Scientist: The target is a bacterial EndoU nuclease domain-containing protein from Flavobacteriaceae, possibly just one domain of it: MLPRNWSLERIKEEVAWVYENTVAKGVDPDFINSKGHKFYDGLTSEKSFRIRIEIKNENIINAHPKL

The starting minibinder has 94 residues: DDEVYTIPIEDFTEAADNIFEEVAVDDPELKRDFAKVLARFLRAAERAGGSDGTLRLSSSQIEGLFDEASNTPNDQVRAFLLFFIFTLLLNSED

The two are predicted to dock like this:
């Protein structure tokens, strides 16, 4: 079940959670696009769904649900 | 209260394209519903934007986008819109 009442602050917290459990731990990216941007998929802290984050030059530039 | 968020148009477009590609893969009806709401976001941003390749959205406009997203009945569309708003703020200058 996707979030009904998540605030922007909660989204920020969960994106940080995914980052800490993928990028920060040196996990290989799940996908690299033609521009060299790295994508990482990780579960939310409650393991309710997956979030894909996109990394450009070590910065998170996008995050969205990965269904 | 009326803080202004300045977002390069190219960052907005890239964020939208990435989400649209994810939505389009799994559900054509979801794609259509997301595209309708995204078009409203783009129209609002264009009215607020300048001629210099940036979009300027006030705090009030961001709250309005968040409110519209939160009232979207389809759970998947709502989640994607909320994350899209987060991504816009993530890419805002200052």

Where do they meet?

Colleague: The binder's helix 4 lies across a largely hydrophobic target surface running from Leu8, Ile11 and Val15 in a helix to strand residues Ile60 through Pro65, with Leu2, Arg4 and Leu67 in flanking loops. The binder's helix 3 reaches the target's Leu8, while helix 1 meets its Glu54, His64 and Lys66. All structures and binding effects here are computed, and none of these binders has been made or measured.

Scientist: The best design so far serves as the reference at each step. What do Phe80Tyr, Phe83Tyr and Leu89Tyr do to the starting binder?

Colleague: They give a much poorer predicted binder, with no reliable placement on the target. In the reference, helix 4's Phe83 nestles among the target's Ile11, Phe49, Ile51 and Ala63 through Pro65. Burying a hydroxyl there could be costly, but the accompanying substitutions prevent assigning blame.

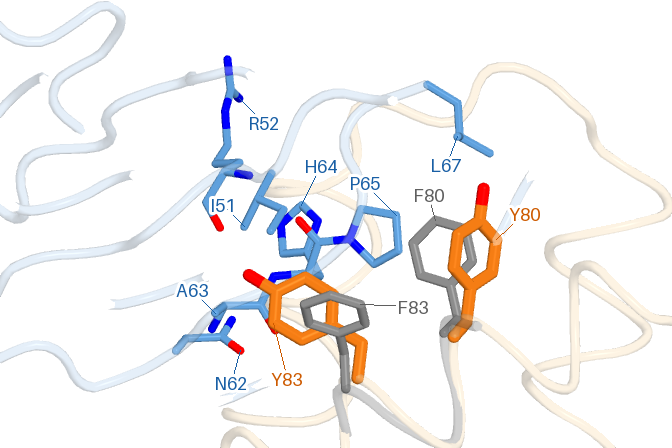
Phe83Tyr and Phe80Tyr laid onto the earlier pose near target Ile51, His64 and Pro65, with old side chains gray, new ones orange and target residues blue. In every panel, a dashed line is a polar contact in that particular model; the text follows the consensus of the predictions, so the two can differ.

Scientist: What about Phe86Tyr alone, also in helix 4?

Colleague: That is a better predicted binder and becomes the reference. Tyrosine keeps phenylalanine's contacts with the target's Ile11, Lys12, Val15 and Ala63, and the binder's Asp75 gains contact with target Leu2. A hydroxyl may suit the edge of this patch, though no new hydrogen bond explains the gain.

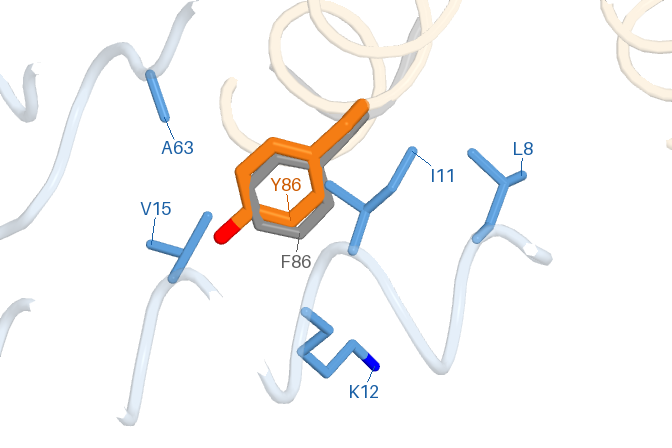
Phe86Tyr beside target Ile11, Lys12 and Val15.

Scientist: And Arg78Val, Leu82Ile and Phe83Ile along that helix?

Colleague: The result is a far poorer predicted binder, whose position cannot be modelled with confidence. Arg78 and Leu82 originally contact the target's Pro3, and Phe83 fills the central hydrophobic patch. Isoleucine may fill it poorly, but three beta-branched residues could also strain the helix.

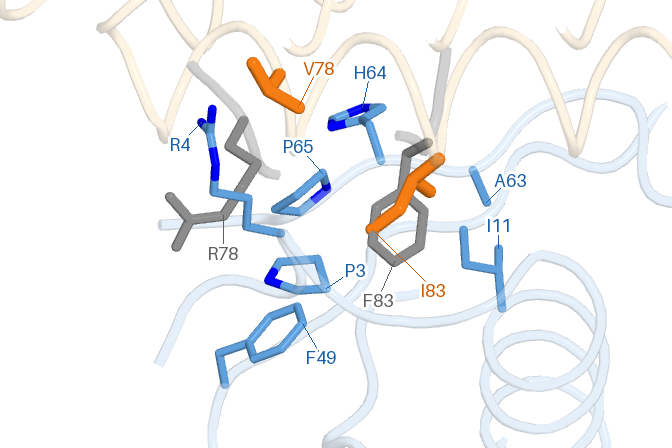
Phe83Ile and Arg78Val with target Pro3, Arg4, Phe49 and Pro65.

Scientist: How do Arg78Ala, Ala79Leu and Leu82Gln fare?

Colleague: They make a better predicted binder, and all three carry forward. Alanine removes a positive charge beside the target's Arg4. Leu79 extends beyond target Pro3 to Leu2, Phe49 and Pro65, while Gln82 only skims the surface. The binder's Ser70 and Thr72 also gain backbone hydrogen bonds to Arg4. Less repulsion and fuller packing are both plausible, and the credit cannot be divided.

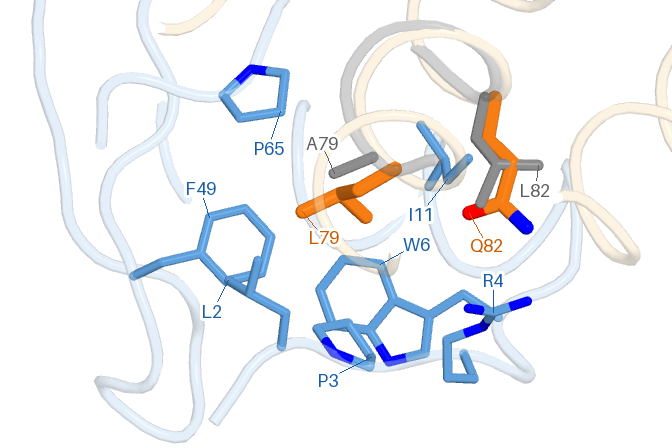
Ala79Leu and Leu82Gln near target Leu2, Pro3, Phe49 and Pro65.

Scientist: What happens with Glu14Tyr in helix 1, plus Ile85His and Leu89Lys in helix 4?

Colleague: This is a poorer predicted binder. Tyr14 hydrogen-bonds to the target's His37 and Glu54 but gives up glutamate's salt bridge to Lys35. His85 and Lys89 settle against target Leu8, while the binder's Phe66 loses Ser7, Leu8 and Ile11. The new contacts apparently fail to offset those losses.

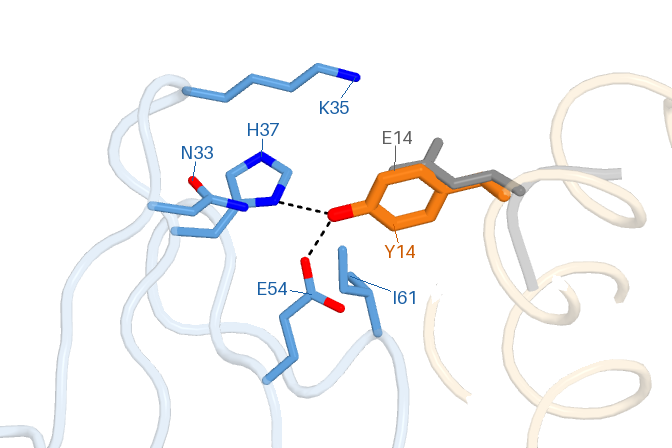
Glu14Tyr among target Lys35, His37 and Glu54.

Scientist: And Glu14Ala, Glu22Lys and Leu89Tyr?

Colleague: Again the predicted binder is poorer. Helix 1 forfeits its salt bridges to the target's Lys35 and Lys66, and Lys22 brings a positive charge to a basic region. Tyr89 gains a hydrogen bond to target Lys12, but the binder's Thr87 and Asn91 lose theirs to the target's strand backbone. Any of these losses could matter.

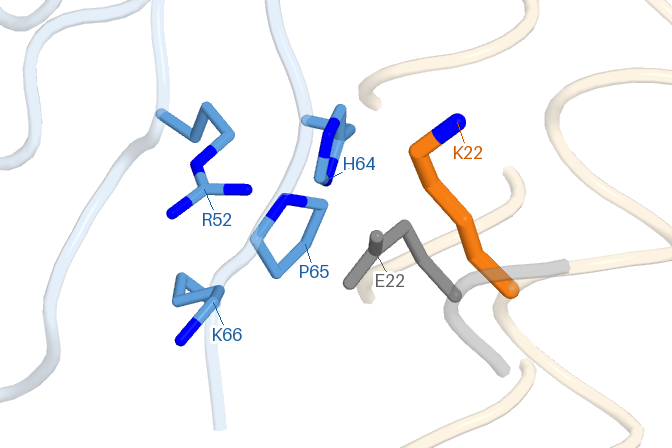
Glu22Lys near target Arg52, His64 and Lys66.

Scientist: What comes of Phe66Leu in helix 3, with Asp75Gly and Ala78Gly in helix 4?

Colleague: A poorer predicted binder. Leu66 retains the target's Leu8 but no longer reaches Ser7 or Ile11. Gly75 cannot form aspartate's salt bridge to target Arg4, and the binder's Ser70 and Pro73 lose backbone hydrogen bonds to that arginine. The flexible glycines may also loosen the helix.

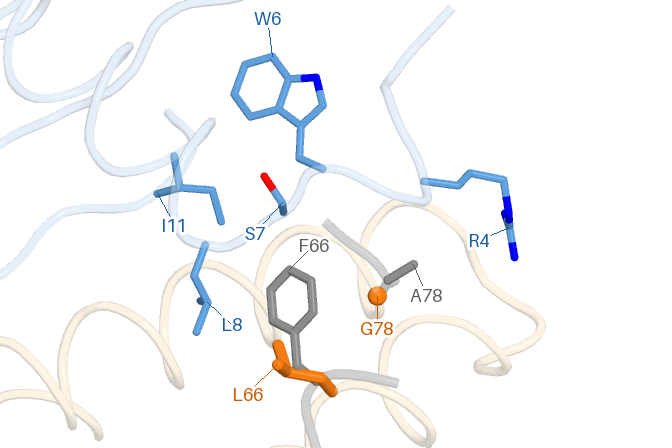
Phe66Leu and Ala78Gly with target Arg4, Ser7, Leu8 and Ile11.

Scientist: Suppose we take Glu14Ser, Asn74Asp and Phe80Leu.

Colleague: That also yields a poorer predicted binder. Loop residue 74 merely brushes the target's Arg4 either way, and Leu80 still lies against Pro65 and Leu67. The clearest loss is again the salt bridge from position 14 to target Lys35, although the smaller side chain at 80 may contribute.

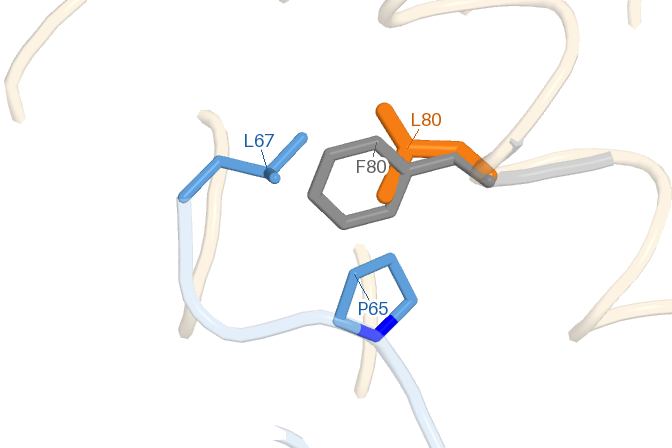
Phe80Leu against target Pro65 and Leu67.

Scientist: What about Asn18Thr and Glu93Gln?

Colleague: The pair is a better predicted binder and the new reference. In helix 1, Asn18 only grazes the target's Glu54 and Asn62, whereas Thr18 rests against Asn62. The binder's Ala15 gains a backbone hydrogen bond to Asn62, and Ile19 joins the contact. Compact threonine may let the helix sit closer. Tail residue 93 makes no lasting contact, but its lost charge could still count.

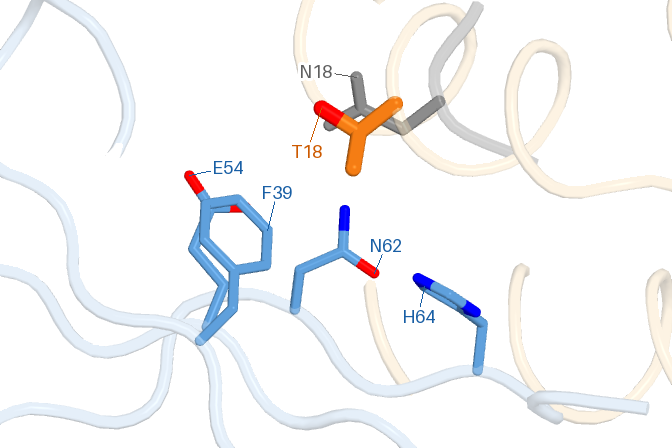
Asn18Thr near target Glu54, Asn62 and His64.

Scientist: How do Ile9Leu, Asp75Glu and Phe80Tyr compare?

Colleague: They leave a predicted binder about as good as the reference, which stays. Position 9 is away from the target. Glu75 trades the salt bridge to target Arg4 for contact with Leu2, and the binder's Glu22 loses its bridge to Arg52. Tyr80 keeps the target's Pro65 and Leu67, so this substitution alone is unlikely to explain the first step.

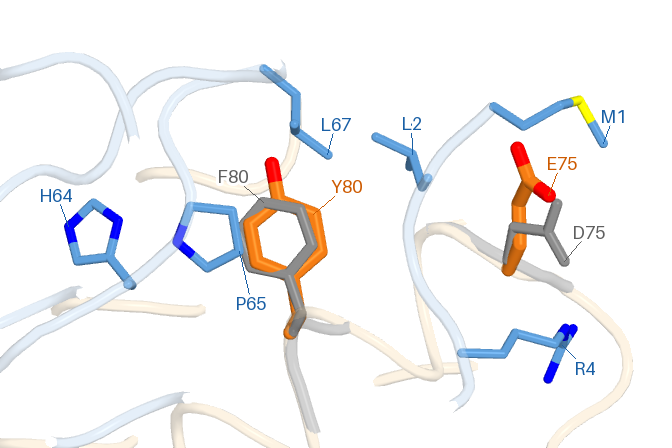
Phe80Tyr and Asp75Glu with target Leu2, Arg4, Pro65 and Leu67.

Scientist: And Leu90Tyr by itself?

Colleague: It produces a poorer predicted binder. Near the end of helix 4, leucine touches the target's Ile60 and Asn62, while tyrosine keeps only Ile60. The binder's Glu14 gains a hydrogen bond to target His37, without making up the difference. The long, rigid ring probably fits this strand less well.

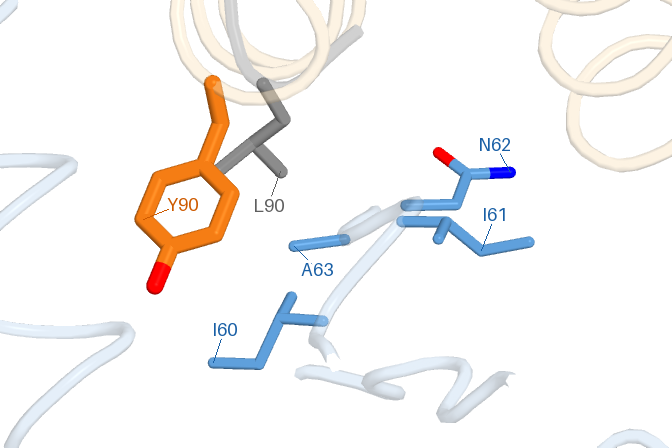
Leu90Tyr beside target Ile60 and Asn62.

Scientist: What do Ile85Ser and Tyr86Arg do?

Colleague: They give a much poorer predicted binder. Ser85 loses a faint contact with the target's Leu8. Arg86 touches the same target residues as tyrosine, Leu8, Ile11, Lys12 and Val15, but puts a positive charge among hydrophobic groups and beside a lysine. That mismatch is a likely cause, though serine could also weaken the helix, and the binder's Phe66 loses target Ser7 and Ile11.

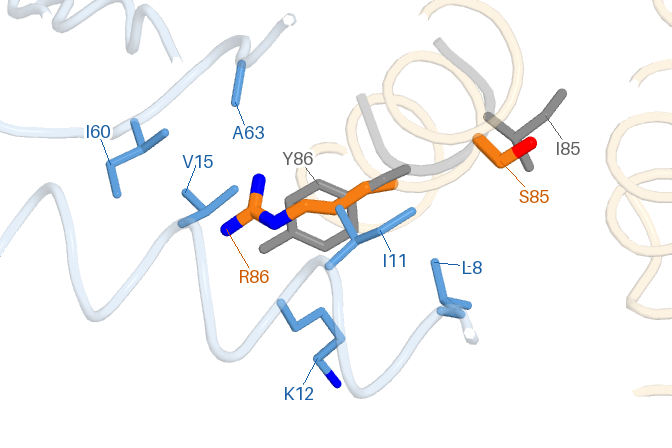
Tyr86Arg and Ile85Ser near target Leu8, Ile11, Lys12 and Val15.

Scientist: How about Asp75Glu, Gln76Lys and Asp94Gln?

Colleague: The predicted binder is neither better nor poorer, so none is kept. Glu75 again swaps the target's Arg4 for Leu2, Lys76 keeps Leu67 but releases Leu2, and terminal residue 94 stays clear of the target. The salt bridge from Asp75 thus seems dispensable.

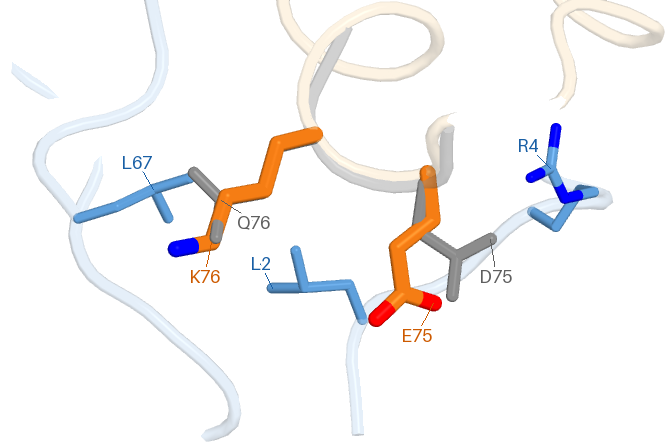
Asp75Glu and Gln76Lys with target Leu2, Arg4 and Leu67.

Scientist: What does Ala44Ile change in helix 2?

Colleague: It gives a comparable predicted binder and is not adopted. Neither side chain holds a contact with the target. The backbone hydrogen bond from the binder's Ala15 to target Asn62 disappears with no evident cost.

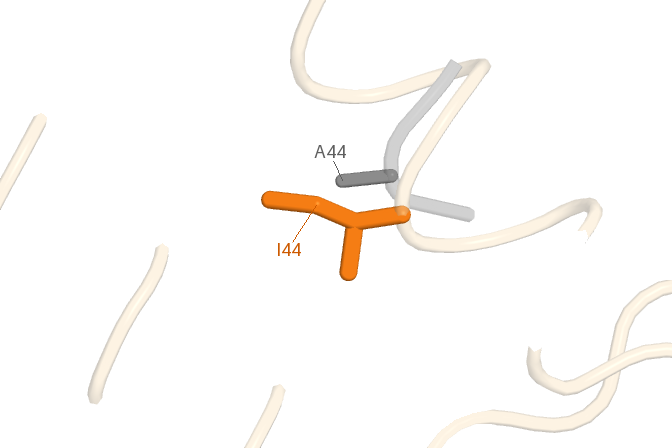
Ala44Ile, with no target residue close enough to be drawn.

Scientist: And Phe66Tyr with Leu89Ile?

Colleague: This predicted binder is level with the reference, which stands. Tyr66 keeps the target's Ser7, Leu8 and Ile11 and hydrogen-bonds to the backbone of Trp6, while Ile89 meets Leu8 more fully. Either aromatic ring appears to suit position 66.

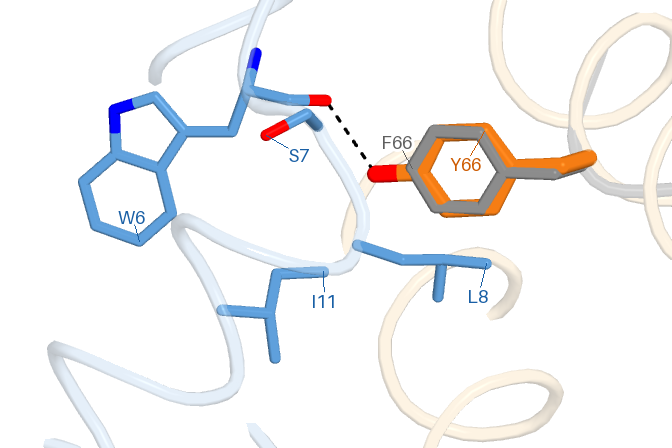
Phe66Tyr beside target Trp6, Ser7, Leu8 and Ile11.

Scientist: What about Asn71Phe in helix 3?

Colleague: That is a poorer predicted binder. Both side chains only graze the target's Arg4, and the contacts do not explain the decline. Perhaps the ring is left exposed or disturbs the adjoining binder loop.

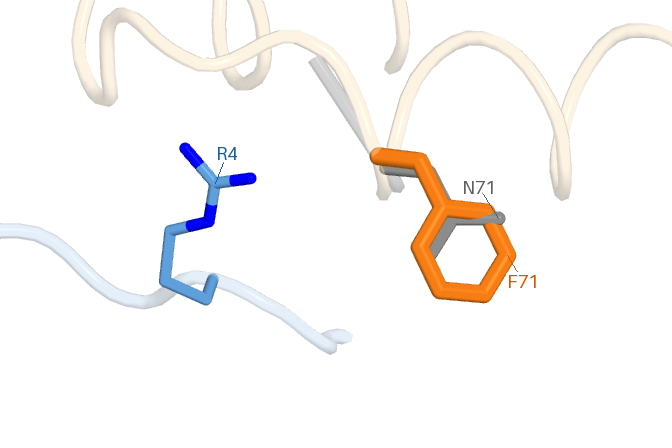
Asn71Phe near target Arg4.

Scientist: Which design comes out best overall?

Colleague: The one carrying Asn18Thr, Arg78Ala, Ala79Leu, Leu82Gln, Phe86Tyr and Glu93Gln. It is a far better predicted binder than the start, with a confidently modelled interface.

Its sequence is: DDEVYTIPIEDFTEAADTIFEEVAVDDPELKRDFAKVLARFLRAAERAGGSDGTLRLSSSQIEGLFDEASNTPNDQVALFLQFFIYTLLLNSQD

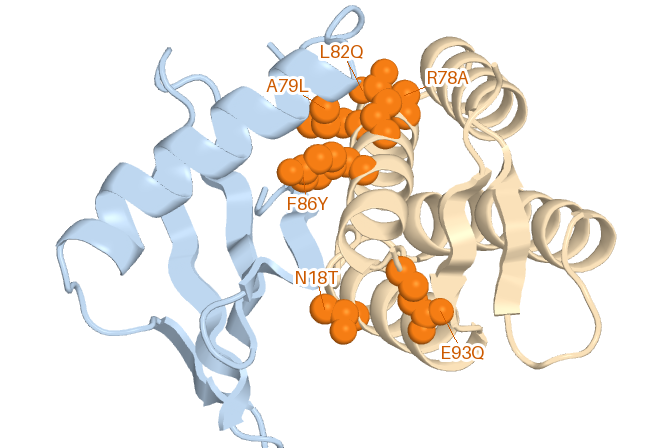
The whole final complex, with the target pale blue, the binder pale orange and side chains that differ from the start as orange spheres.

Scientist: So what does this target want from a binder?

Colleague: The predictions favor a hydrophobic face on helix 4: leucine at 79, an aromatic ring at 80, phenylalanine at 83, tyrosine at 86 and leucine at 90, supported by an aromatic ring at 66. The binder's Thr87 and Asn91 hydrogen-bond to the target strand, and the backbone around binder residues 70 to 73 holds the target's Arg4. On helix 1, they favor threonine at 18 against target Asn62, and glutamates at 14 and 22 facing target Lys35, Arg52 and Lys66.

They disfavor tyrosine at 90 and phenylalanine at 71, each changed alone. Less certainly, since these changes come in combinations, they argue against replacing Phe83 or Glu14, putting glycines in helix 4, and placing a positive charge at 22, 78 or 86, close to the target's own basic residues.